Changing a minibinder against a Thermoprotei MGMT family protein

The target was an MGMT family protein from Thermoprotei, a relative of the enzymes that repair alkylated DNA. The sequence used may represent one domain of the protein.

Target sequence: MARRSIGAEAIEEAVYILLMLIPLGRVTTYSSLARTLGISPRTVGRILSRNRNIVVIPCHRVVMRDGRIGGYTPGGVGIKKRLLELEGVRFRGDRVDPGCVIDIAEMLGVGRRSRAPNI

Starting binder sequence: NKEKIKKILLEHKEKKYKELIKEYGLHELGELIFKLFKKLIEQGAPYSLEQIDKVFDRYKNFAEKVKKQ

Backbone model:
Amino acid sequence: MARRSIGAEAIEEAVYILLMLIPLGRVTTYSSLARTLGISPRTVGRILSRNRNIVVIPCHRVVMRDGRIGGYTPGGVGIKKRLLELEGVRFRGDRVDPGCVIDIAEMLGVGRRSRAPNI
Amino acid sequence: NKEKIKKILLEHKEKKYKELIKEYGLHELGELIFKLFKKLIEQGAPYSLEQIDKVFDRYKNFAEKVKKQ
């Protein structure tokens, strides 16, 4: 019987624990979690969709790089936006204010989004 | 004063967290958690002690699970 490997389980826990560090009134992004852990943003989204502890693990605090909200399993985008607004996250239209966004990878100095070419 | 006491309490949690990282052997994950936590504190993140405890407990529980394998 196949079991999920410790490496995959560790990546999943890393996503959850890093997300638990995002404070009230702030959000992070799928891409920054992905870059921090060396996985794809789609894999981050899949891990978050499997979260069964939404009280402790604030998966609603993960948005797209450009500030668009994206999906939210327990009640969809409308519930996610309302939760973020109640927590003090500011919006410019349908996008989170960039001042509320924590780029985890940039903060940790890992996986820069771009590197200037040497040439 | 209140801010000094809060700082001392947060430093105590930081020390315990470092000890758990060494003891349970999930060094890469523990270093990422600790580094992010420290940087967010330096930027004024308004963590409650309860929030810090929940992070600590989840890491500890996972580390113990891995150790048993």

The site was a largely hydrophobic, helical surface built from target I17, M20, L21, I104, M107 and L108, with P23 at one edge and the acidic E9 and E13 at another. The 69-residue binder lay against it through its second and third helices and the loop joining them. All structures and outcomes described here were computed, and none came from an experiment. Each candidate was compared with the baseline, meaning the best design up to that point.

1. K54L left predicted binding essentially unchanged. Binder K54, in the third helix, had only grazed target M20, and the leucine made similarly marginal contact with M20 and V56. The position seemed too peripheral for a hydrophobic side chain to bury much surface. The starting design remained the baseline.

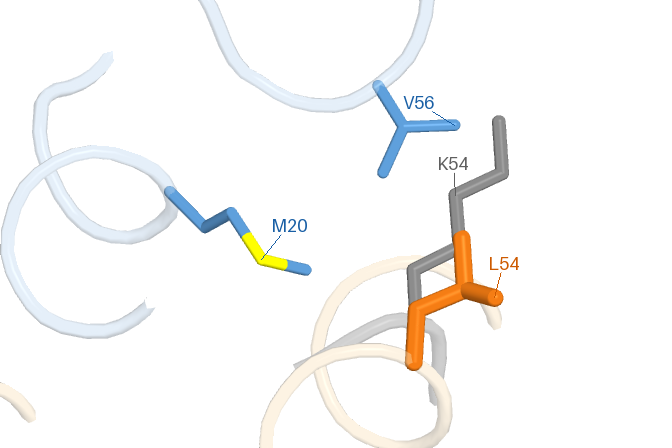
Binder change K54L is shown near target M20 and V56, with the old side chain in gray, the new one in orange and target residues in blue. In every panel, a dashed line is a polar contact in that particular model; only those that persist from model to model count as bonds in the text.

2. Y47R+Q51M ranked far lower. Binder Y47, in the loop between the two contacting helices, had packed against target L21 and hydrogen-bonded to its backbone. Arginine did neither and only brushed target L24, while binder A45 lost its packing on target P23. In the third helix, Q51 had made no consistent contact, and methionine just reached target M20. Losing the aromatic anchor was the likelier cause, although the changes were not separated. Neither was kept.

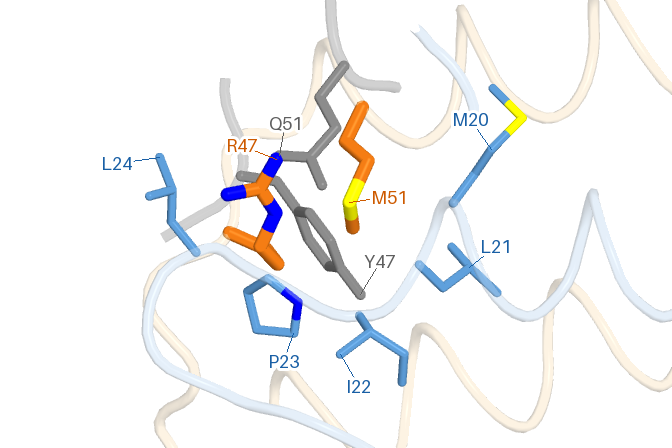
Binder changes Y47R+Q51M are shown beside target M20, L21, P23 and L24.

3. E28D+Y47W was expected to enhance affinity. Tryptophan preserved both the packing on target L21 and the hydrogen bond to its backbone, and it also reached target P23. Binder P46 joined it on P23, while binder F37 eased away from L21. At position 28, in the second helix, neither acid engaged the target consistently. A broader ring lying against proline was a plausible source of the gain, but it was never tested alone. Both changes entered the baseline.

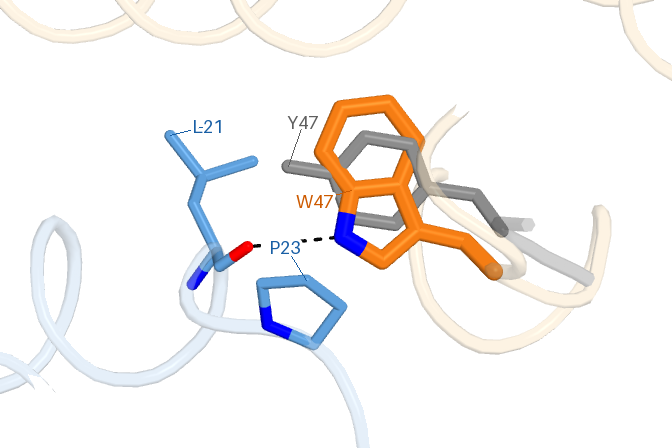
Binder change Y47W is shown with target L21 and P23.

4. K54Q+Y59L proved far inferior in the ranking. Both positions lay in the binder's third helix. Glutamine, much like the lysine before it, stayed at the fringe of target M20, and it also skimmed V56. Leucine packed against target I17, which the tyrosine had scarcely reached, and binder L36 and F37 gained packing on target L108 and L21, respectively. These added contacts did not explain the drop, and the pair was discarded.

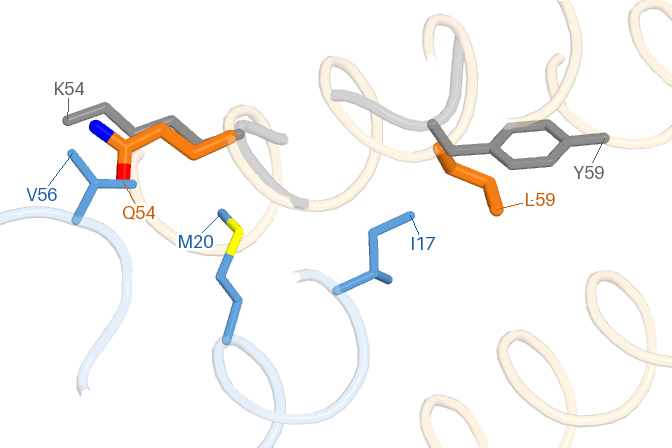
Binder changes K54Q+Y59L are shown near target I17, M20 and V56.

5. With I21V+K35E, predicted binding was greatly reduced. Binder position 21, in the first helix, stayed clear of the target with either residue. In the second helix, glutamate still packed on target L108 but lacked the lysine's hydrogen bond to that backbone, as expected of a carboxylate with no proton to donate. Binder W47 also lost its hydrogen bond to target L21 and its packing on P23, and binder F62 left target E9. Binder F37 and Q69 gained some packing, apparently too little to compensate. The smaller valine might also have loosened the binder's own fold. The baseline stood.

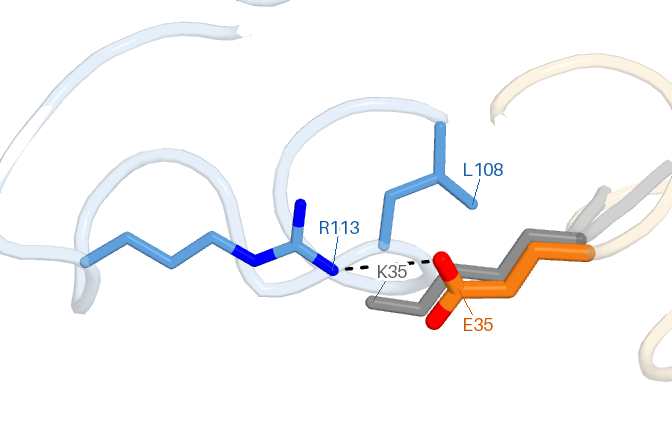
Binder change K35E is shown with target L108 and R113.

6. Y59L on its own ranked worse. As in candidate 4, the leucine packed on target I17, and binder L36 and F37 drew closer to target L108 and L21. The penalty was smaller this time, suggesting that K54Q had added to it in that pairing. The contacts again offered no explanation, though the aromatic ring may have supported the binder's helices in a way leucine could not. Tyrosine was retained.

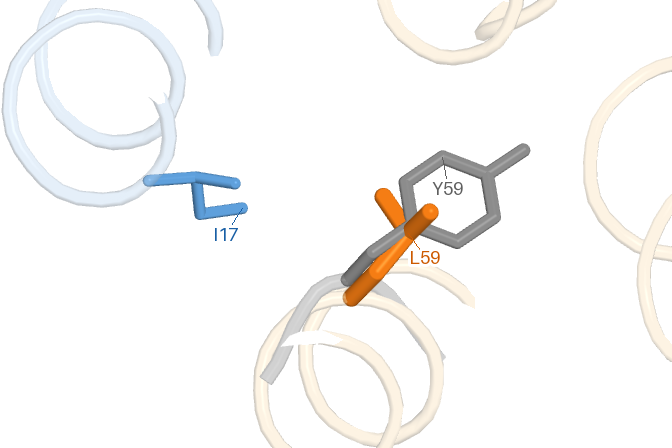
Binder change Y59L is shown against target I17.

7. K2E ranked about level with the baseline. This position at the start of the binder's first helix had no regular contact with the target as either lysine or glutamate. Reversing a charge so far from the site appeared to matter little, and the change was not adopted.

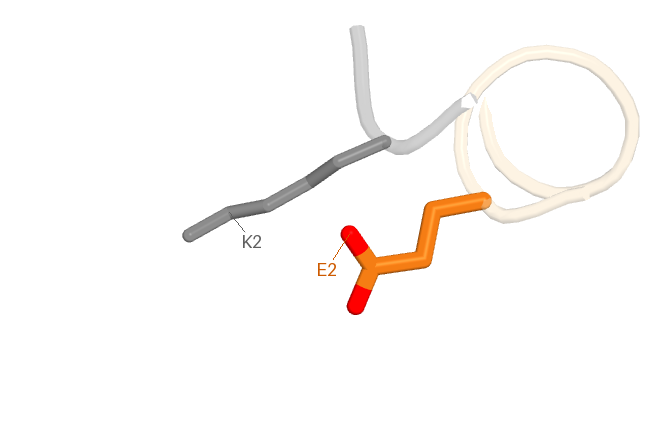
Binder change K2E is shown with the old binder laid onto the new pose and no target residue close enough to be drawn.

8. L29A+Q69K was expected to reduce affinity sharply. Binder L29, in the second helix, had packed on target A14, which alanine could hardly reach. At the binder's C-terminus, lysine turned a glancing contact with target I6 into packing and formed a salt bridge with target E9. Binder L32, I33 and F37 found new packing on target V110, L18 and L21, respectively, while binder W47 lost target P23. One reading was that two facing alanines left a gap that the interface shifted to close, at a cost the terminal salt bridge could not repay. Both changes were dropped.

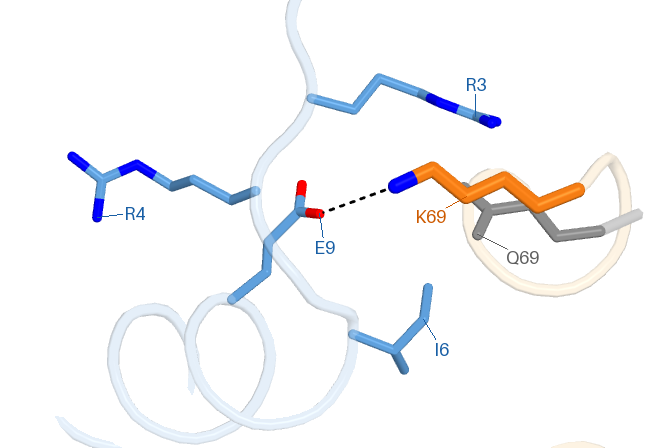
Binder change Q69K is shown near target R3, R4, I6 and E9.

9. F62W ranked much lower. Binder F62, in the third helix, had rested across target E9, A10 and E13. Tryptophan held on to A10 and E13 but lost E9, while binder L32 gained packing on target L108. That modest rearrangement hardly accounted for so large a fall, but the bulkier ring may have fitted poorly against the target helix. Phenylalanine stayed.

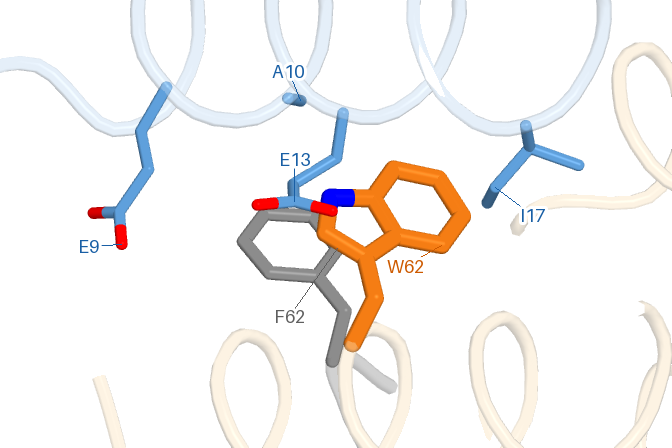
Binder change F62W is shown with target E9, A10, E13 and I17.

10. Predicted binding fell steeply with F37H. Both side chains, projecting from the binder's second helix, made only slight contact with target L21, and binder Q51 even gained a hydrogen bond to the backbone of target M20. The cause was therefore not evident in the contacts. A polar imidazole may have been costly to bury where the binder's core met a hydrophobic target surface. The baseline was unaltered.

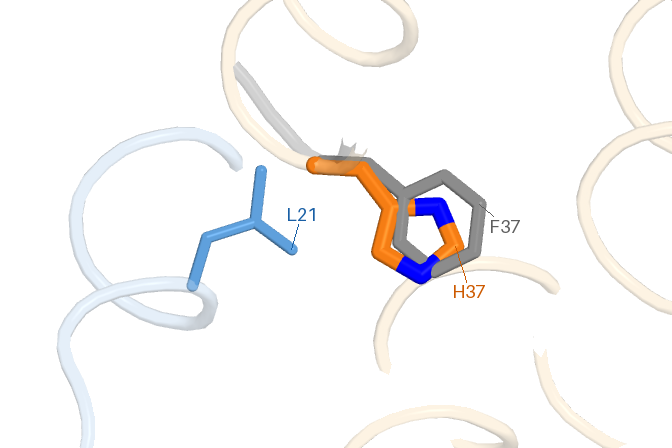
Binder change F37H is shown next to target L21.

11. K13V ranked higher. Neither residue at this position in the binder's first helix engaged the target, yet the interface shifted. Binder H27 packed on target I119 and hydrogen-bonded to its backbone, and binder D28 formed a salt bridge with target R113, bringing in the target's C-terminal tail. At the other edge, binder P46 and W47 lost target P23, and W47 lost its hydrogen bond to target L21. The effect was presumably indirect, perhaps transmitted through the binder's fold. K13V was carried forward.

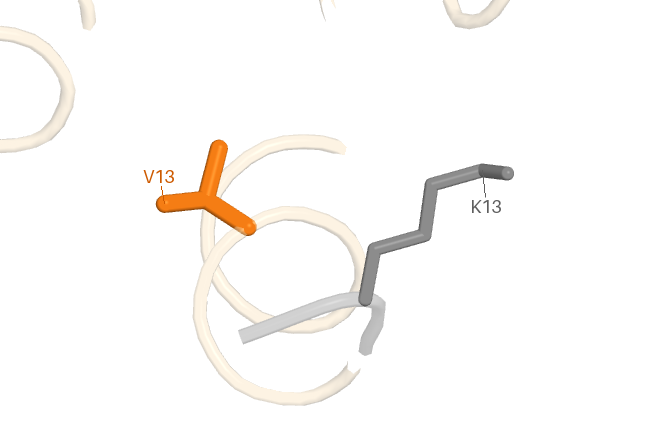
Binder change K13V is shown with the old binder laid onto the new pose and no target residue near enough to be drawn.

12. K39I+Q43F was markedly inferior to the baseline in predicted binding. Both positions sat late in the binder's second helix. Isoleucine packed on target M107 as the lysine had. Glutamine had skimmed target R26 and M107, whereas phenylalanine skimmed only R26. Binder L40 lost target I102, and the salt bridge from binder D28 to target R113 disappeared. The added hydrophobic bulk thus brought no new packing, though the blame could not be divided between the changes. The pair was rejected.

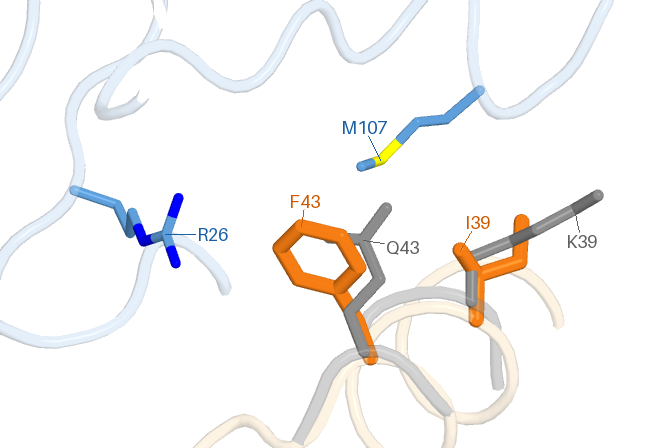
Binder changes K39I+Q43F are shown with target R26 and M107.

13. I33V+Y59F made no appreciable difference to the ranking. In the binder's second helix, valine packed on target L21 where isoleucine had packed on I17. Phenylalanine at 59 kept the packing on target I17 that tyrosine now made, but not its contact with I119. Binder L32 gained target L108, while binder H27 and D28 lost polar links to the target's tail. Set beside Y59L, this suggested that the ring mattered more than the hydroxyl, although I33V complicated the comparison. Neither change was taken up.

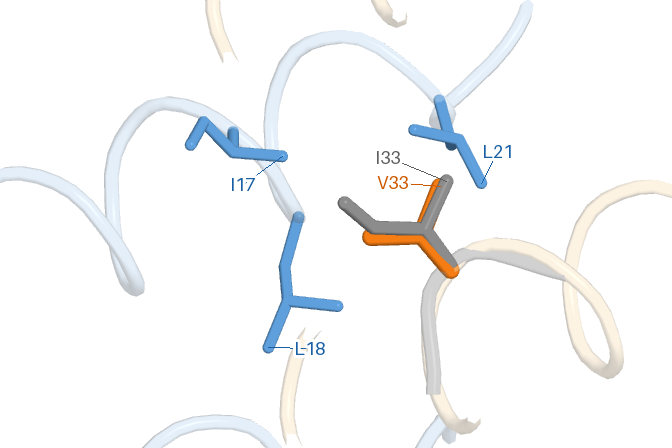
Binder change I33V is shown among target I17, L18 and L21.

14. Q43M left predicted affinity about where it was. Methionine, late in the binder's second helix, packed on target M107, which glutamine had only grazed, but binder L40 lost its hold on target I102. One hydrophobic contact seemed to have been traded for another, and glutamine remained in the baseline.

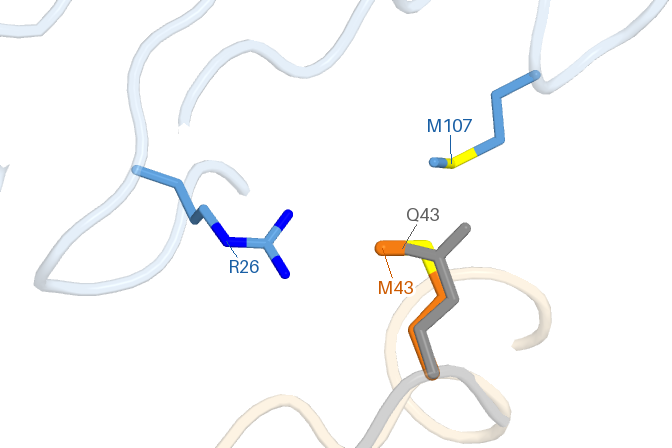
Binder change Q43M is shown beside target R26 and M107.

15. K35R+R58G ranked worse. Binder K35 had by now drifted to the edge of target L108, and arginine restored both packing and the backbone hydrogen bond. Binder R58, in the third helix, had formed a salt bridge with target E13 and packed on I17, M20 and I57, whereas glycine retained only a trace of contact with I17. Binder K65 took up a salt bridge with E13 and binder I33 gained target L21, but several polar links to the tail were lost. Replacing so well-connected an arginine with helix-weakening glycine probably outweighed the gains, although R58G was not isolated. Both changes were set aside.

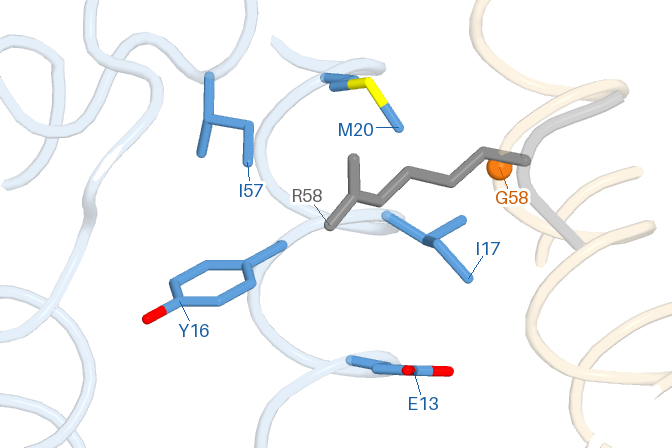
Binder change R58G is shown with target E13, Y16, I17, M20 and I57.

16. With L26P, predicted binding was improved. Position 26, in the loop leading into the binder's second helix, had no lasting target contact before or after. Binder I33 gained packing on target L21, while binder H27 lost its hydrogen bond to target I119, and binder D28 lost its salt bridge with target R113 and its backbone-to-backbone hydrogen bond with N118. These exchanges did not readily explain the gain, but proline may have stiffened the loop and helped position the helix. The change joined the baseline.

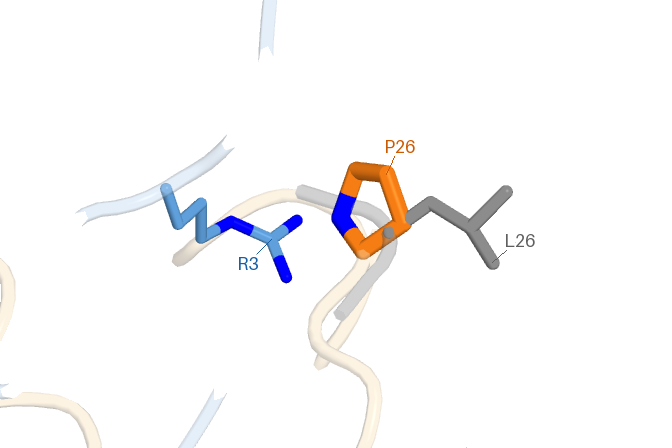
Binder change L26P is shown near target R3.

17. G25D+V66I ranked far below the baseline. Binder position 25, in the same loop, remained away from the target. Late in the third helix, isoleucine just brushed target I119, where valine had made no consistent contact, and binder L32 lost its packing on target T36. Glycine may have allowed a turn that aspartate strained, but the contacts left the cause unresolved. Neither change was kept.

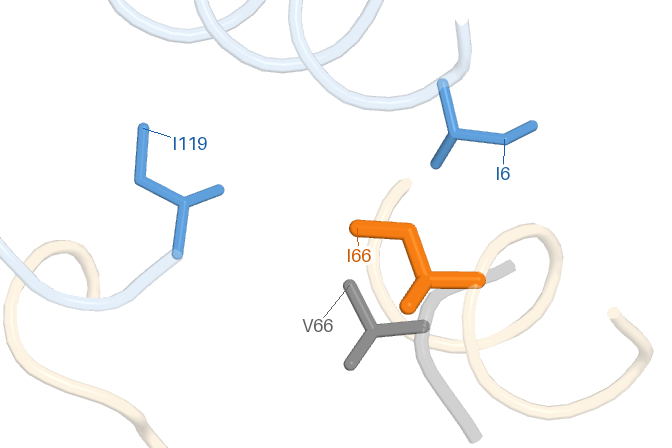
Binder change V66I is shown near target I6 and I119.

The best design overall was candidate 16, which carried K13V+L26P+E28D+Y47W. It ranked far higher than the starting design, and its interface was predicted with confidence.

Final binder sequence: NKEKIKKILLEHVEKKYKELIKEYGPHDLGELIFKLFKKLIEQGAPWSLEQIDKVFDRYKNFAEKVKKQ

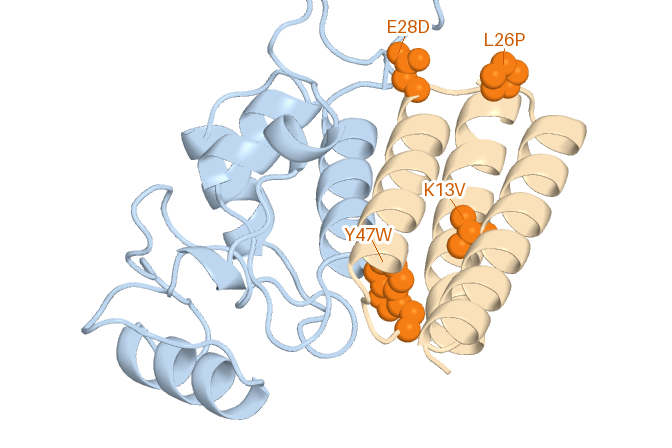
The whole final complex is shown with the target in pale blue, the binder in pale orange and the side chains that differ from the start as orange spheres.

The predictions favored a hydrophobic binder face centered on target L21. In the final model, binder I33, L36, F37, L40, W47 and V55 all packed on that residue, with L36, L40 and the aliphatic stem of K39 also covering the patch formed by target I102, I104, M107 and L108. Around this center, the preferred residues were a large aromatic at binder position 47, leucine at 29 against target A14, phenylalanine at 62 against target A10 and E13, and an aromatic ring at 59. Arginine suited position 58, where it could pair with target E13 while lying across I17 and M20.

Binder H27 and D28 met the target's tail, with D28 finally pairing with target R115, but those contacts varied between models and looked less dependable. Away from the interface, valine at binder position 13 and proline at 26 each ranked better, probably through effects on the binder's shape.

The clearest changes to avoid in the binder were F37H, F62W and Y59L, each unfavorable alone. Evidence from paired changes also argued, less firmly, against arginine at 47, glutamate at 35, shrinking L29 or R58, replacing G25, and adding hydrophobic bulk at 39 and 43 together. Extra contacts at the rim did not reliably raise predicted affinity, and the predictions favored keeping the hydrophobic center and its aromatic supports intact.